User: The target is a DUF4258 domain-containing protein from Bacteria, and the binder is a nanobody, each numbered sequentially along its chain.
Target sequence: MDYRLTRHAIEGLGERSIPLQLVEMVLADPEQQFEEDGLMVYQSRFEGTQGKTYLLRVFVNTAVSPARVVTVYRTSKLNKYWR
Starting nanobody: DVQLVESGGGLVQPGGSLRLSCAYSGSTSNIKSIDWYRQAPGKERELVAGIKFRGTGEADSTNYADSVKGRFTISRDSAKNTVYLQMNSLKPEDTAVYYCNALLRVPRRPYVYWGQGTQVTVSS

Folding the sequences together gives this model.
């Protein structure tokens, strides 16, 4: 999918130390995808430092072209967000 | 597991050069990419340059942030398990802690590793 990141999403990557290539990998082959509040959510688990498991959640406005990545964050609370 | 150790940082005058090293070790056969990021005080971490590891018979692919293109070069010496960032024509704006980042693709899920960082200071 053709996409671009918003300024908010880019700033979030830097603030949370999320590598861009991880976002690209998740958008290309997500473990889960579904709609939430008018945005598409693409999410996958990954292993961080010291072997801790996180969920990367990528929120995309697919109603525009190219699609806009609005928010990206990671969370260790997998049970809360795993569908 | 992969460990990353950055080195080569230091104090340099504007217009000078430095070469950073990112030595990687451990279970390195699954590394897909090594990227350099930097973080200035009070700012978010930003991508500087990246190198994607290619299979046998293919050259690695590289990418650069616009702010460093033409001045910085990323390269890999696979025999030494090291990725280099050659930084030429350094500016005060390049002052930051530089981190290397490894992304691994293993069958079950991706792994992300960061190094400890090395300080680069460009000042007269």
The structures and outcomes we discuss are all computed, and no experiment has checked them.

User: The first candidate changes Ser33 to Thr in CDR1 and Pro110 to Asn in CDR3. Ser33 only grazes the target's Gln21, while Pro110 sits against the target's Leu22, Met25 and Phe46 and pairs backbone to backbone with its Glu47. Characterise the effect of the two mutations on binding to the target.

Model: Binding is predicted to suffer, so the starting design remains the incumbent. Thr33 now rests on Gln21, and Asn110 keeps the backbone pairing but loses Met25. A polar asparagine probably suits this oily patch poorly, though the pair doesn't isolate its effect.

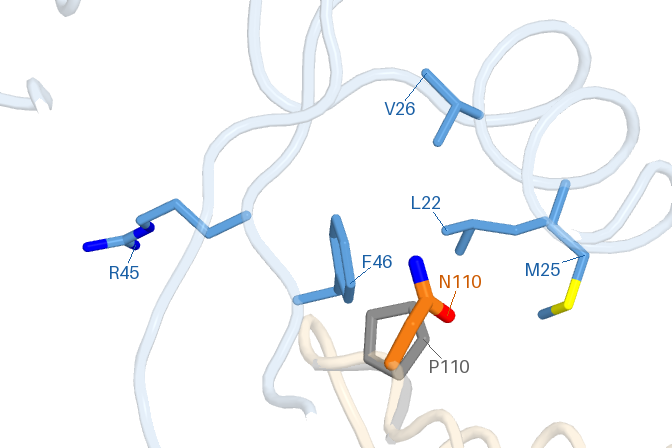
Close-up of Pro110 to Asn, with the old side chain in gray, the new one in orange and target residues, including Leu22, Met25 and Phe46, in blue. The close-ups each come from a single predicted structure, whose polar contacts are dashed; only those that persist from model to model count as bonds in the text.

User: Next, two CDR3 mutations: Arg105 to Lys and Tyr111 to Leu. Arg105 lies on the target's Met25 and forms a salt bridge with its Asp29; Tyr111 lies against its Glu47. For my report I need a short answer: what is the expected effect on binding?

Model: Expected to have no real effect; the incumbent stays. Lys105 still covers Met25 but drops the salt bridge, and Leu111 still rests on Glu47. The binder's Arg109 also loses its salt bridge with Glu47. The contacts that survive may cushion those losses.

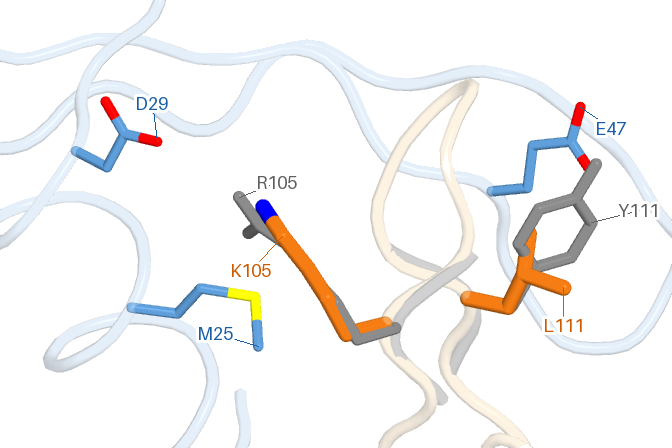
Close-up of Arg105 to Lys and Tyr111 to Leu, with the target's Met25, Asp29 and Glu47.

User: Now Leu103 to Met and Arg105 to Val, both in CDR3. Leu103 nestles against the target's Gln21, Leu22 and Met25, and Arg105 has the Met25 and Asp29 contacts described before. Could this pair give the binder a tighter hold on the target?

Model: No, the predicted hold stays similar, and the incumbent is kept. Met103 touches the same three residues, and Val105 stays on Met25 without the salt bridge. One flexible nonpolar side chain replacing another probably changes little at 103.

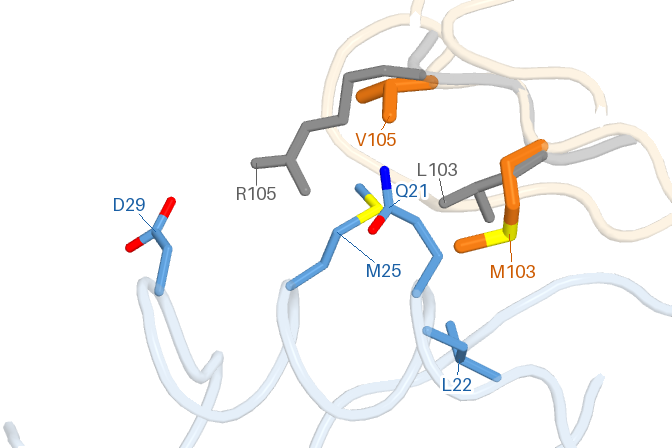
Close-up of Leu103 to Met and Arg105 to Val, with the target's Gln21, Leu22, Met25 and Asp29.

User: This candidate has Ser33 to Thr again, with Val112 to Ile in CDR3. Val112 fits against the target's Pro19, Leu22 and Phe46 and pairs through its backbone with Glu47. Does the combination make the binder–target association less stable?

Model: Yes, it is predicted to become less stable, and the incumbent holds its place. Thr33 gains Gln21, while Ile112 keeps Pro19, Phe46 and the backbone pairing but loses Leu22. Isoleucine's extra bulk may fit less well there, though the two mutations came together.

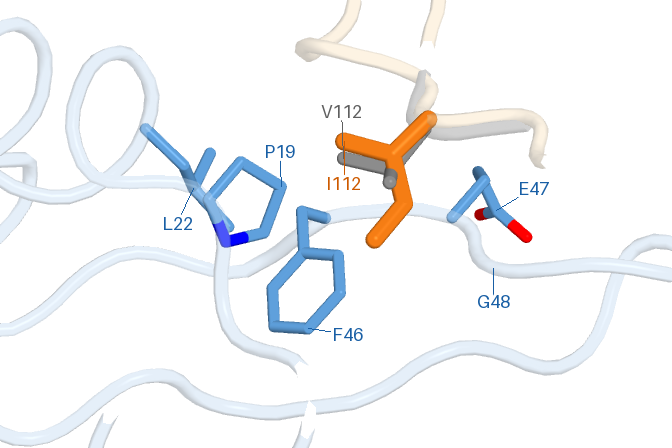
Close-up of Val112 to Ile, with target residues including Pro19, Leu22, Phe46 and Glu47.

User: Ser33 to Thr returns, this time with Pro110 to Leu. The old residues are the ones from the first candidate: a serine grazing Gln21 and a proline on Leu22, Met25 and Phe46. Does this reduce binding to the target?

Model: No, it is predicted to increase it, and this candidate becomes the new incumbent. Leu110 lies on Leu22 and Phe46 and keeps the backbone pairing with Glu47; Thr33 rests on Gln21. With Thr33 common to both candidates, leucine is clearly favored over asparagine at 110, probably because it is nonpolar like the patch it meets.

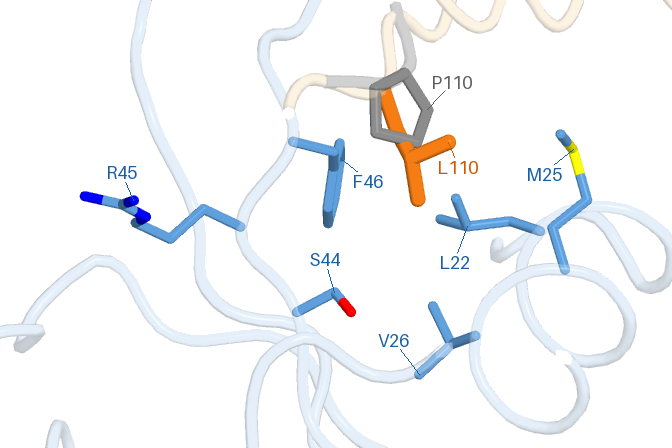
Close-up of Pro110 to Leu, with target residues including Leu22, Met25 and Phe46.

User: On that incumbent, take Asn101 to Ser and Arg109 to Tyr, both in CDR3. Asn101 rests on the target's Pro19, and Arg109 forms a salt bridge with its Glu47. Do these mutations weaken the interaction between the binder and the target?

Model: Yes, the predicted interaction weakens greatly, and the incumbent stays. Ser101 merely grazes Pro19, and Tyr109 merely grazes Arg45. An uncharged tyrosine can't replace the salt bridge with Glu47, a likely part of the loss, but the smaller residue at 101 may contribute too.

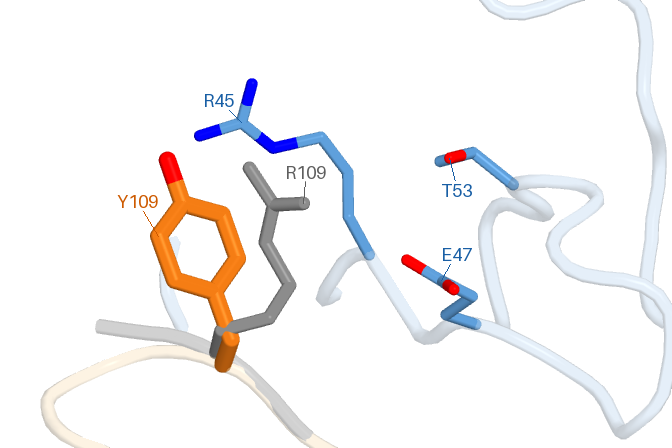
Close-up of Arg109 to Tyr, with the target's Arg45, Glu47 and Thr53.

User: Next come Leu103 to Val and Tyr111 to Phe. Leu103 covers the target's Gln21, Leu22 and Met25, and Tyr111 lies on its Glu47. Characterise the effect of this pair on binding to the target.

Model: Binding is predicted to improve, and the candidate takes over as incumbent. Val103 keeps all three contacts and adds Pro19, while Phe111 stays on Glu47. A more compact side chain may settle better at 103, but the gain can't be divided between the two mutations.

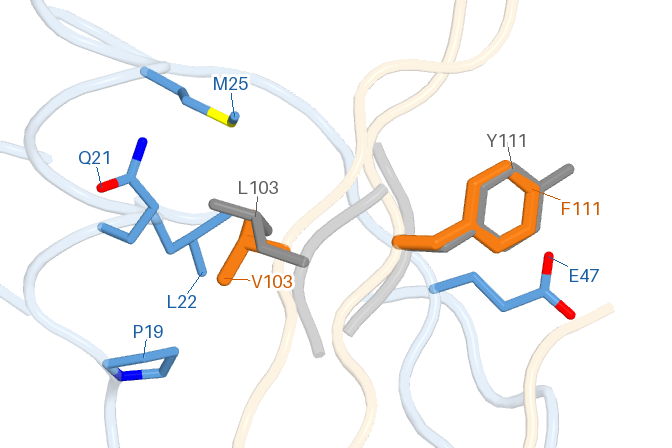
Close-up of Leu103 to Val and Tyr111 to Phe, with the target's Pro19, Gln21, Leu22, Met25 and Glu47.

User: From here, Val103 to Tyr and Leu110 to Arg. Val103 touches Pro19, Gln21, Leu22 and Met25 of the target; Leu110 covers its Leu22, Met25 and Phe46. For my report, what is the expected effect on binding?

Model: Expected to diminish binding severely, so the incumbent stands. The model can't place either new residue reliably against the target. A bulky aromatic and a positive charge are probably poor substitutes for two compact, nonpolar side chains on this greasy surface.

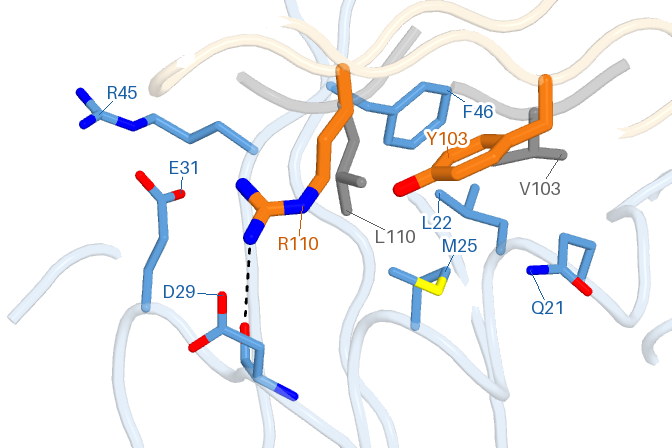
Close-up of Val103 to Tyr and Leu110 to Arg, with target residues including Leu22, Met25, Asp29 and Phe46.

User: Then Asn101 to Glu and Tyr113 to Ser, again in CDR3. Asn101 sits on the target's Pro19, and Tyr113 just brushes its Thr49. Could they give the binder a tighter hold on the target?

Model: No, a much looser hold is predicted, and the incumbent remains. Neither new residue has a dependable position at the interface. Glutamate brings a negative charge to a spot facing a nonpolar proline, which may hurt, but the serine's share is unknown.

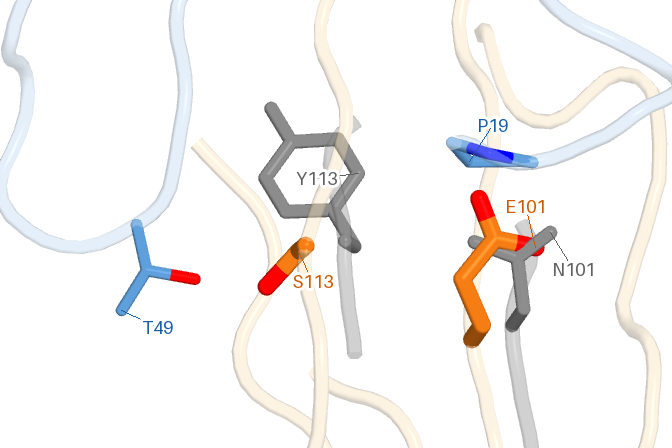
Close-up of Asn101 to Glu and Tyr113 to Ser, with the target's Pro19 and Thr49.

User: Consider Arg105 to Gly with Leu110 to Phe. In the incumbent, Arg105 hydrogen-bonds to the backbone of the target's Met25 and lies against its Asp29, while Leu110 covers Leu22, Met25 and Phe46. Does this make the association less stable?

Model: Yes, it is predicted to be less stable, and the incumbent is retained. Phe110 actually reaches further, adding the target's Val26 and Ser44, but Gly105 barely meets Met25. Glycine has no side chain to replace arginine's grip, which may outweigh the wider contact at 110.

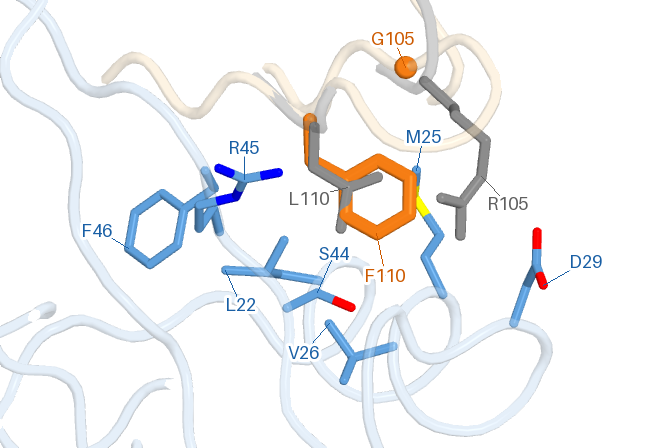
Close-up of Arg105 to Gly and Leu110 to Phe, with target residues including Leu22, Met25, Asp29 and Phe46.

User: Now a CDR2 mutation, Lys52 to Pro, along with Tyr113 to Thr. Lys52 only skims the target's Gln21, and Tyr113 only skims its Thr49. Does this candidate reduce binding to the target?

Model: Yes, by a large margin in the predictions, so the incumbent survives. Pro52 has no steady contact, Thr113 still skims Thr49, and Arg105 loses its hydrogen bond to Met25's backbone. These modest contact changes don't account for the size of the drop.

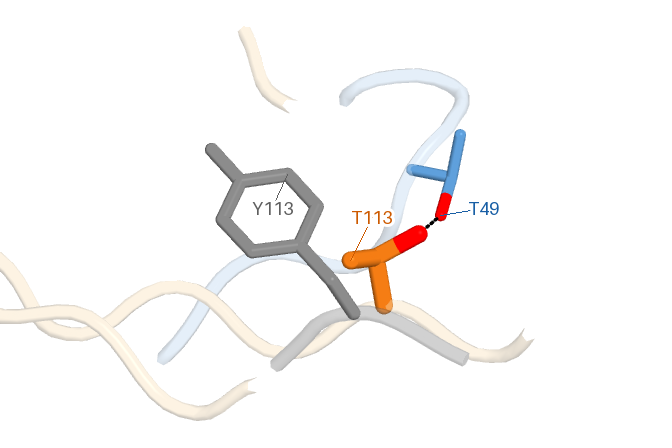
Close-up of Tyr113 to Thr, with the target's Thr49.

User: What about Val103 to Ile and Arg105 to Lys? Val103 touches Pro19, Gln21, Leu22 and Met25, and Arg105 engages Met25's backbone and Asp29, all on the target. Does the pair weaken the interaction between the binder and the target?

Model: No, the interaction is predicted to be essentially unaffected, and the incumbent stays. Ile103 keeps all four contacts, and Lys105 makes a salt bridge with Asp29. Both swaps preserve the character of the side chain, nonpolar at one position and positive at the other, which probably explains the small effect.

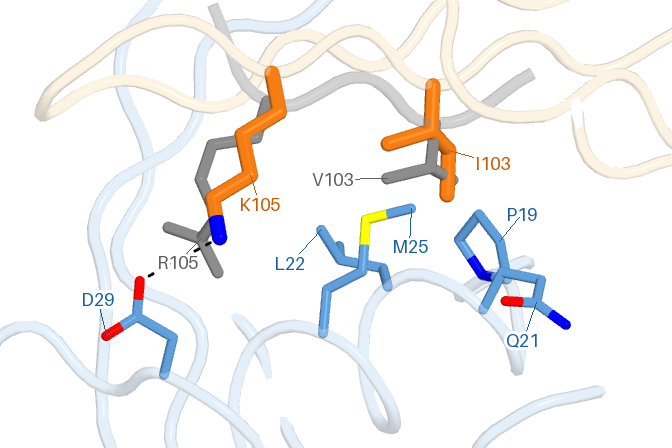
Close-up of Val103 to Ile and Arg105 to Lys, with the target's Pro19, Gln21, Leu22, Met25 and Asp29.

User: The next two mutations are away from the interface: Arg54 to Gly in CDR2 and Pro107 to Gly in CDR3. Neither old residue has a steady contact with the target. Characterise their effect on binding.

Model: Binding is predicted to improve, and this candidate becomes the incumbent. Neither glycine touches the target either, so the contacts don't explain the gain, nor do they show which mutation matters.

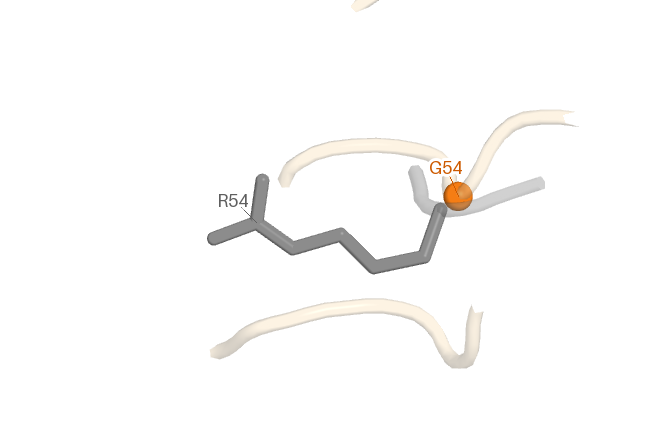
Close-up of Arg54 to Gly, with no target residue near enough to be drawn.

User: On the updated incumbent, Arg105 to Gln and Tyr113 to Trp. Arg105 hydrogen-bonds to the backbone of the target's Met25; Tyr113 grazes its Thr49. What is the expected effect on binding, in short?

Model: Expected to have no real effect; the incumbent is unchanged. Gln105 lies on Met25 without that hydrogen bond, and Trp113 now rests fully on Thr49. Meanwhile Val103 loses Leu22 and Met25, so gains and losses may roughly cancel.

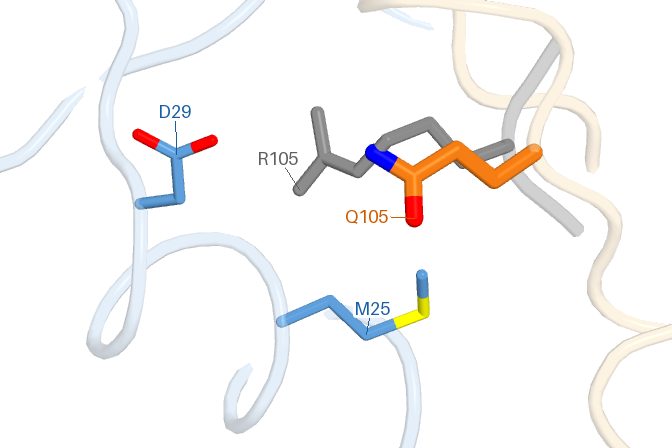
Close-up of Arg105 to Gln, with the target's Met25 and Asp29.

User: Next, Leu110 to Tyr and Phe111 to Ile. Leu110 covers the target's Leu22, Met25 and Phe46, and Phe111 lies on its Glu47. Could this give the binder a tighter hold on the target?

Model: No, a looser hold is predicted, and the incumbent stays. Tyr110 adds Val26, Ser44 and a hydrogen bond to Met25's backbone, and Ile111 remains on Glu47. Yet Val103 loses Gln21 and Leu22, and Tyr37 loses Pro19. The larger tyrosine may be disturbing its neighbors.

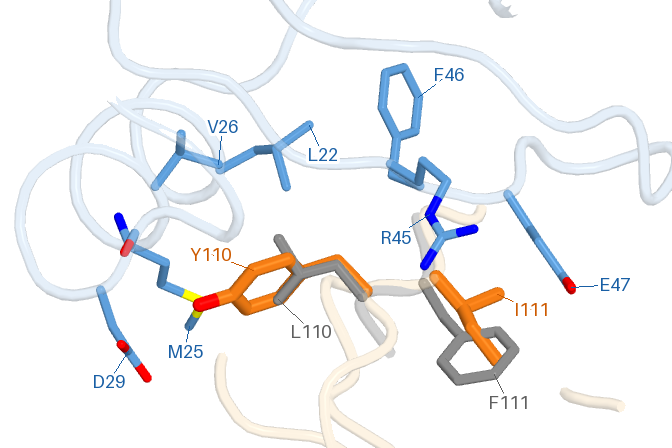
Close-up of Leu110 to Tyr and Phe111 to Ile, with target residues including Leu22, Met25, Phe46 and Glu47.

User: Two CDR1 mutations now: Thr33 to His and Asp35 to Pro. Both old residues only graze the target's Gln21. Do they make the binder–target association less stable?

Model: No, predicted stability is about the same, and the incumbent is kept. His33 packs on Gln21 and hydrogen-bonds to it, while Pro35 still grazes it. Two backbone hydrogen bonds to the target's Thr49, from Val112 and Trp114, disappear, which may offset the gain.

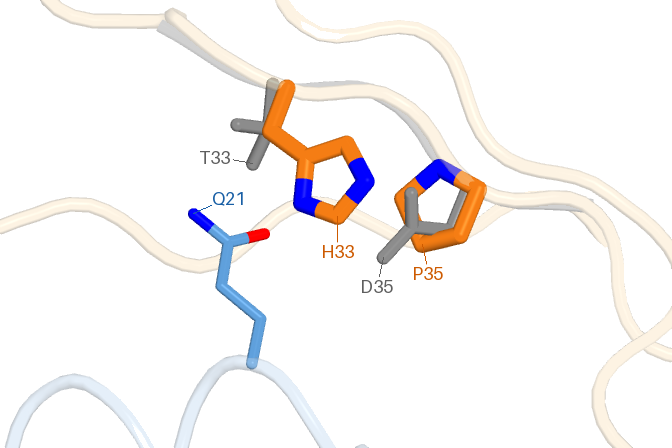
Close-up of Thr33 to His and Asp35 to Pro, with the target's Gln21.

User: And Val103 to Leu with Arg105 to Tyr? Val103 touches Pro19, Gln21, Leu22 and Met25, and Arg105 hydrogen-bonds to Met25's backbone. Does this reduce binding to the target?

Model: Yes, it is predicted to reduce it, so the incumbent stays. Leu103 keeps all four contacts, and Tyr105 lies on Met25 but loses the hydrogen bond. Backbone hydrogen bonds from Arg45 to Gly14 and from Trp114 to Thr49 also vanish. Added bulk at both positions may unsettle the fit.

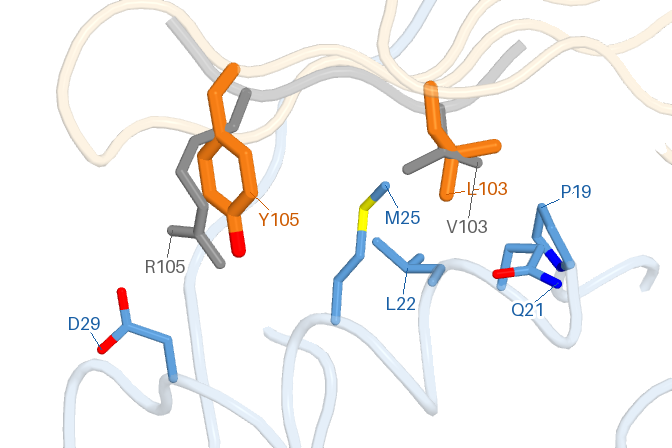
Close-up of Val103 to Leu and Arg105 to Tyr, with the target's Pro19, Gln21, Leu22, Met25 and Asp29.

User: Which design finishes best?

Model: The one that introduced Gly54 and Gly107. It also carries Thr33, Val103, Leu110 and Phe111, and it is predicted to bind far better than the starting design.
Final nanobody: DVQLVESGGGLVQPGGSLRLSCAYSGSTSNIKTIDWYRQAPGKERELVAGIKFGGTGEADSTNYADSVKGRFTISRDSAKNTVYLQMNSLKPEDTAVYYCNAVLRVGRRLFVYWGQGTQVTVSS

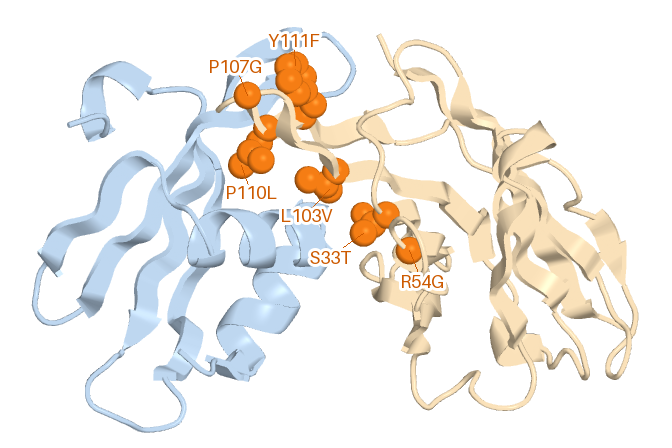
The whole final complex, with the target in pale blue, the binder in pale orange and the side chains that differ from the start as orange spheres.

User: So what does this target want from a binder?

Model: The predictions favor a CDR3 that lays compact, nonpolar side chains on the target's Pro19, Leu22, Met25 and Phe46. At 110, leucine does best; asparagine, arginine, phenylalanine and tyrosine all appear in losing pairs, so extra contacts alone are no guarantee. At 103, valine is the safest choice: isoleucine looks equivalent, while tyrosine appears in a heavy loss. Valine also serves at 112, where isoleucine came with a loss.

Around that core, keep Arg109 for its salt bridge with Glu47, and Asn101 beside Pro19; replacing either is risky, though never tested alone. Phe111 suits the surface by Glu47. Position 105 is forgiving: lysine, valine and glutamine cost little, but glycine and tyrosine accompany losses. Backbone pairing with Glu47 recurs in the better designs and deserves protection.

At the edges, the evidence is thinner. Thr33 appears in both gains and losses, so it earns no credit by itself. Avoid proline at 52 and small polar residues at 113, with the caution that those mutations came in pairs. Glycines at 54 and 107 are favored together, for reasons the contacts don't reveal.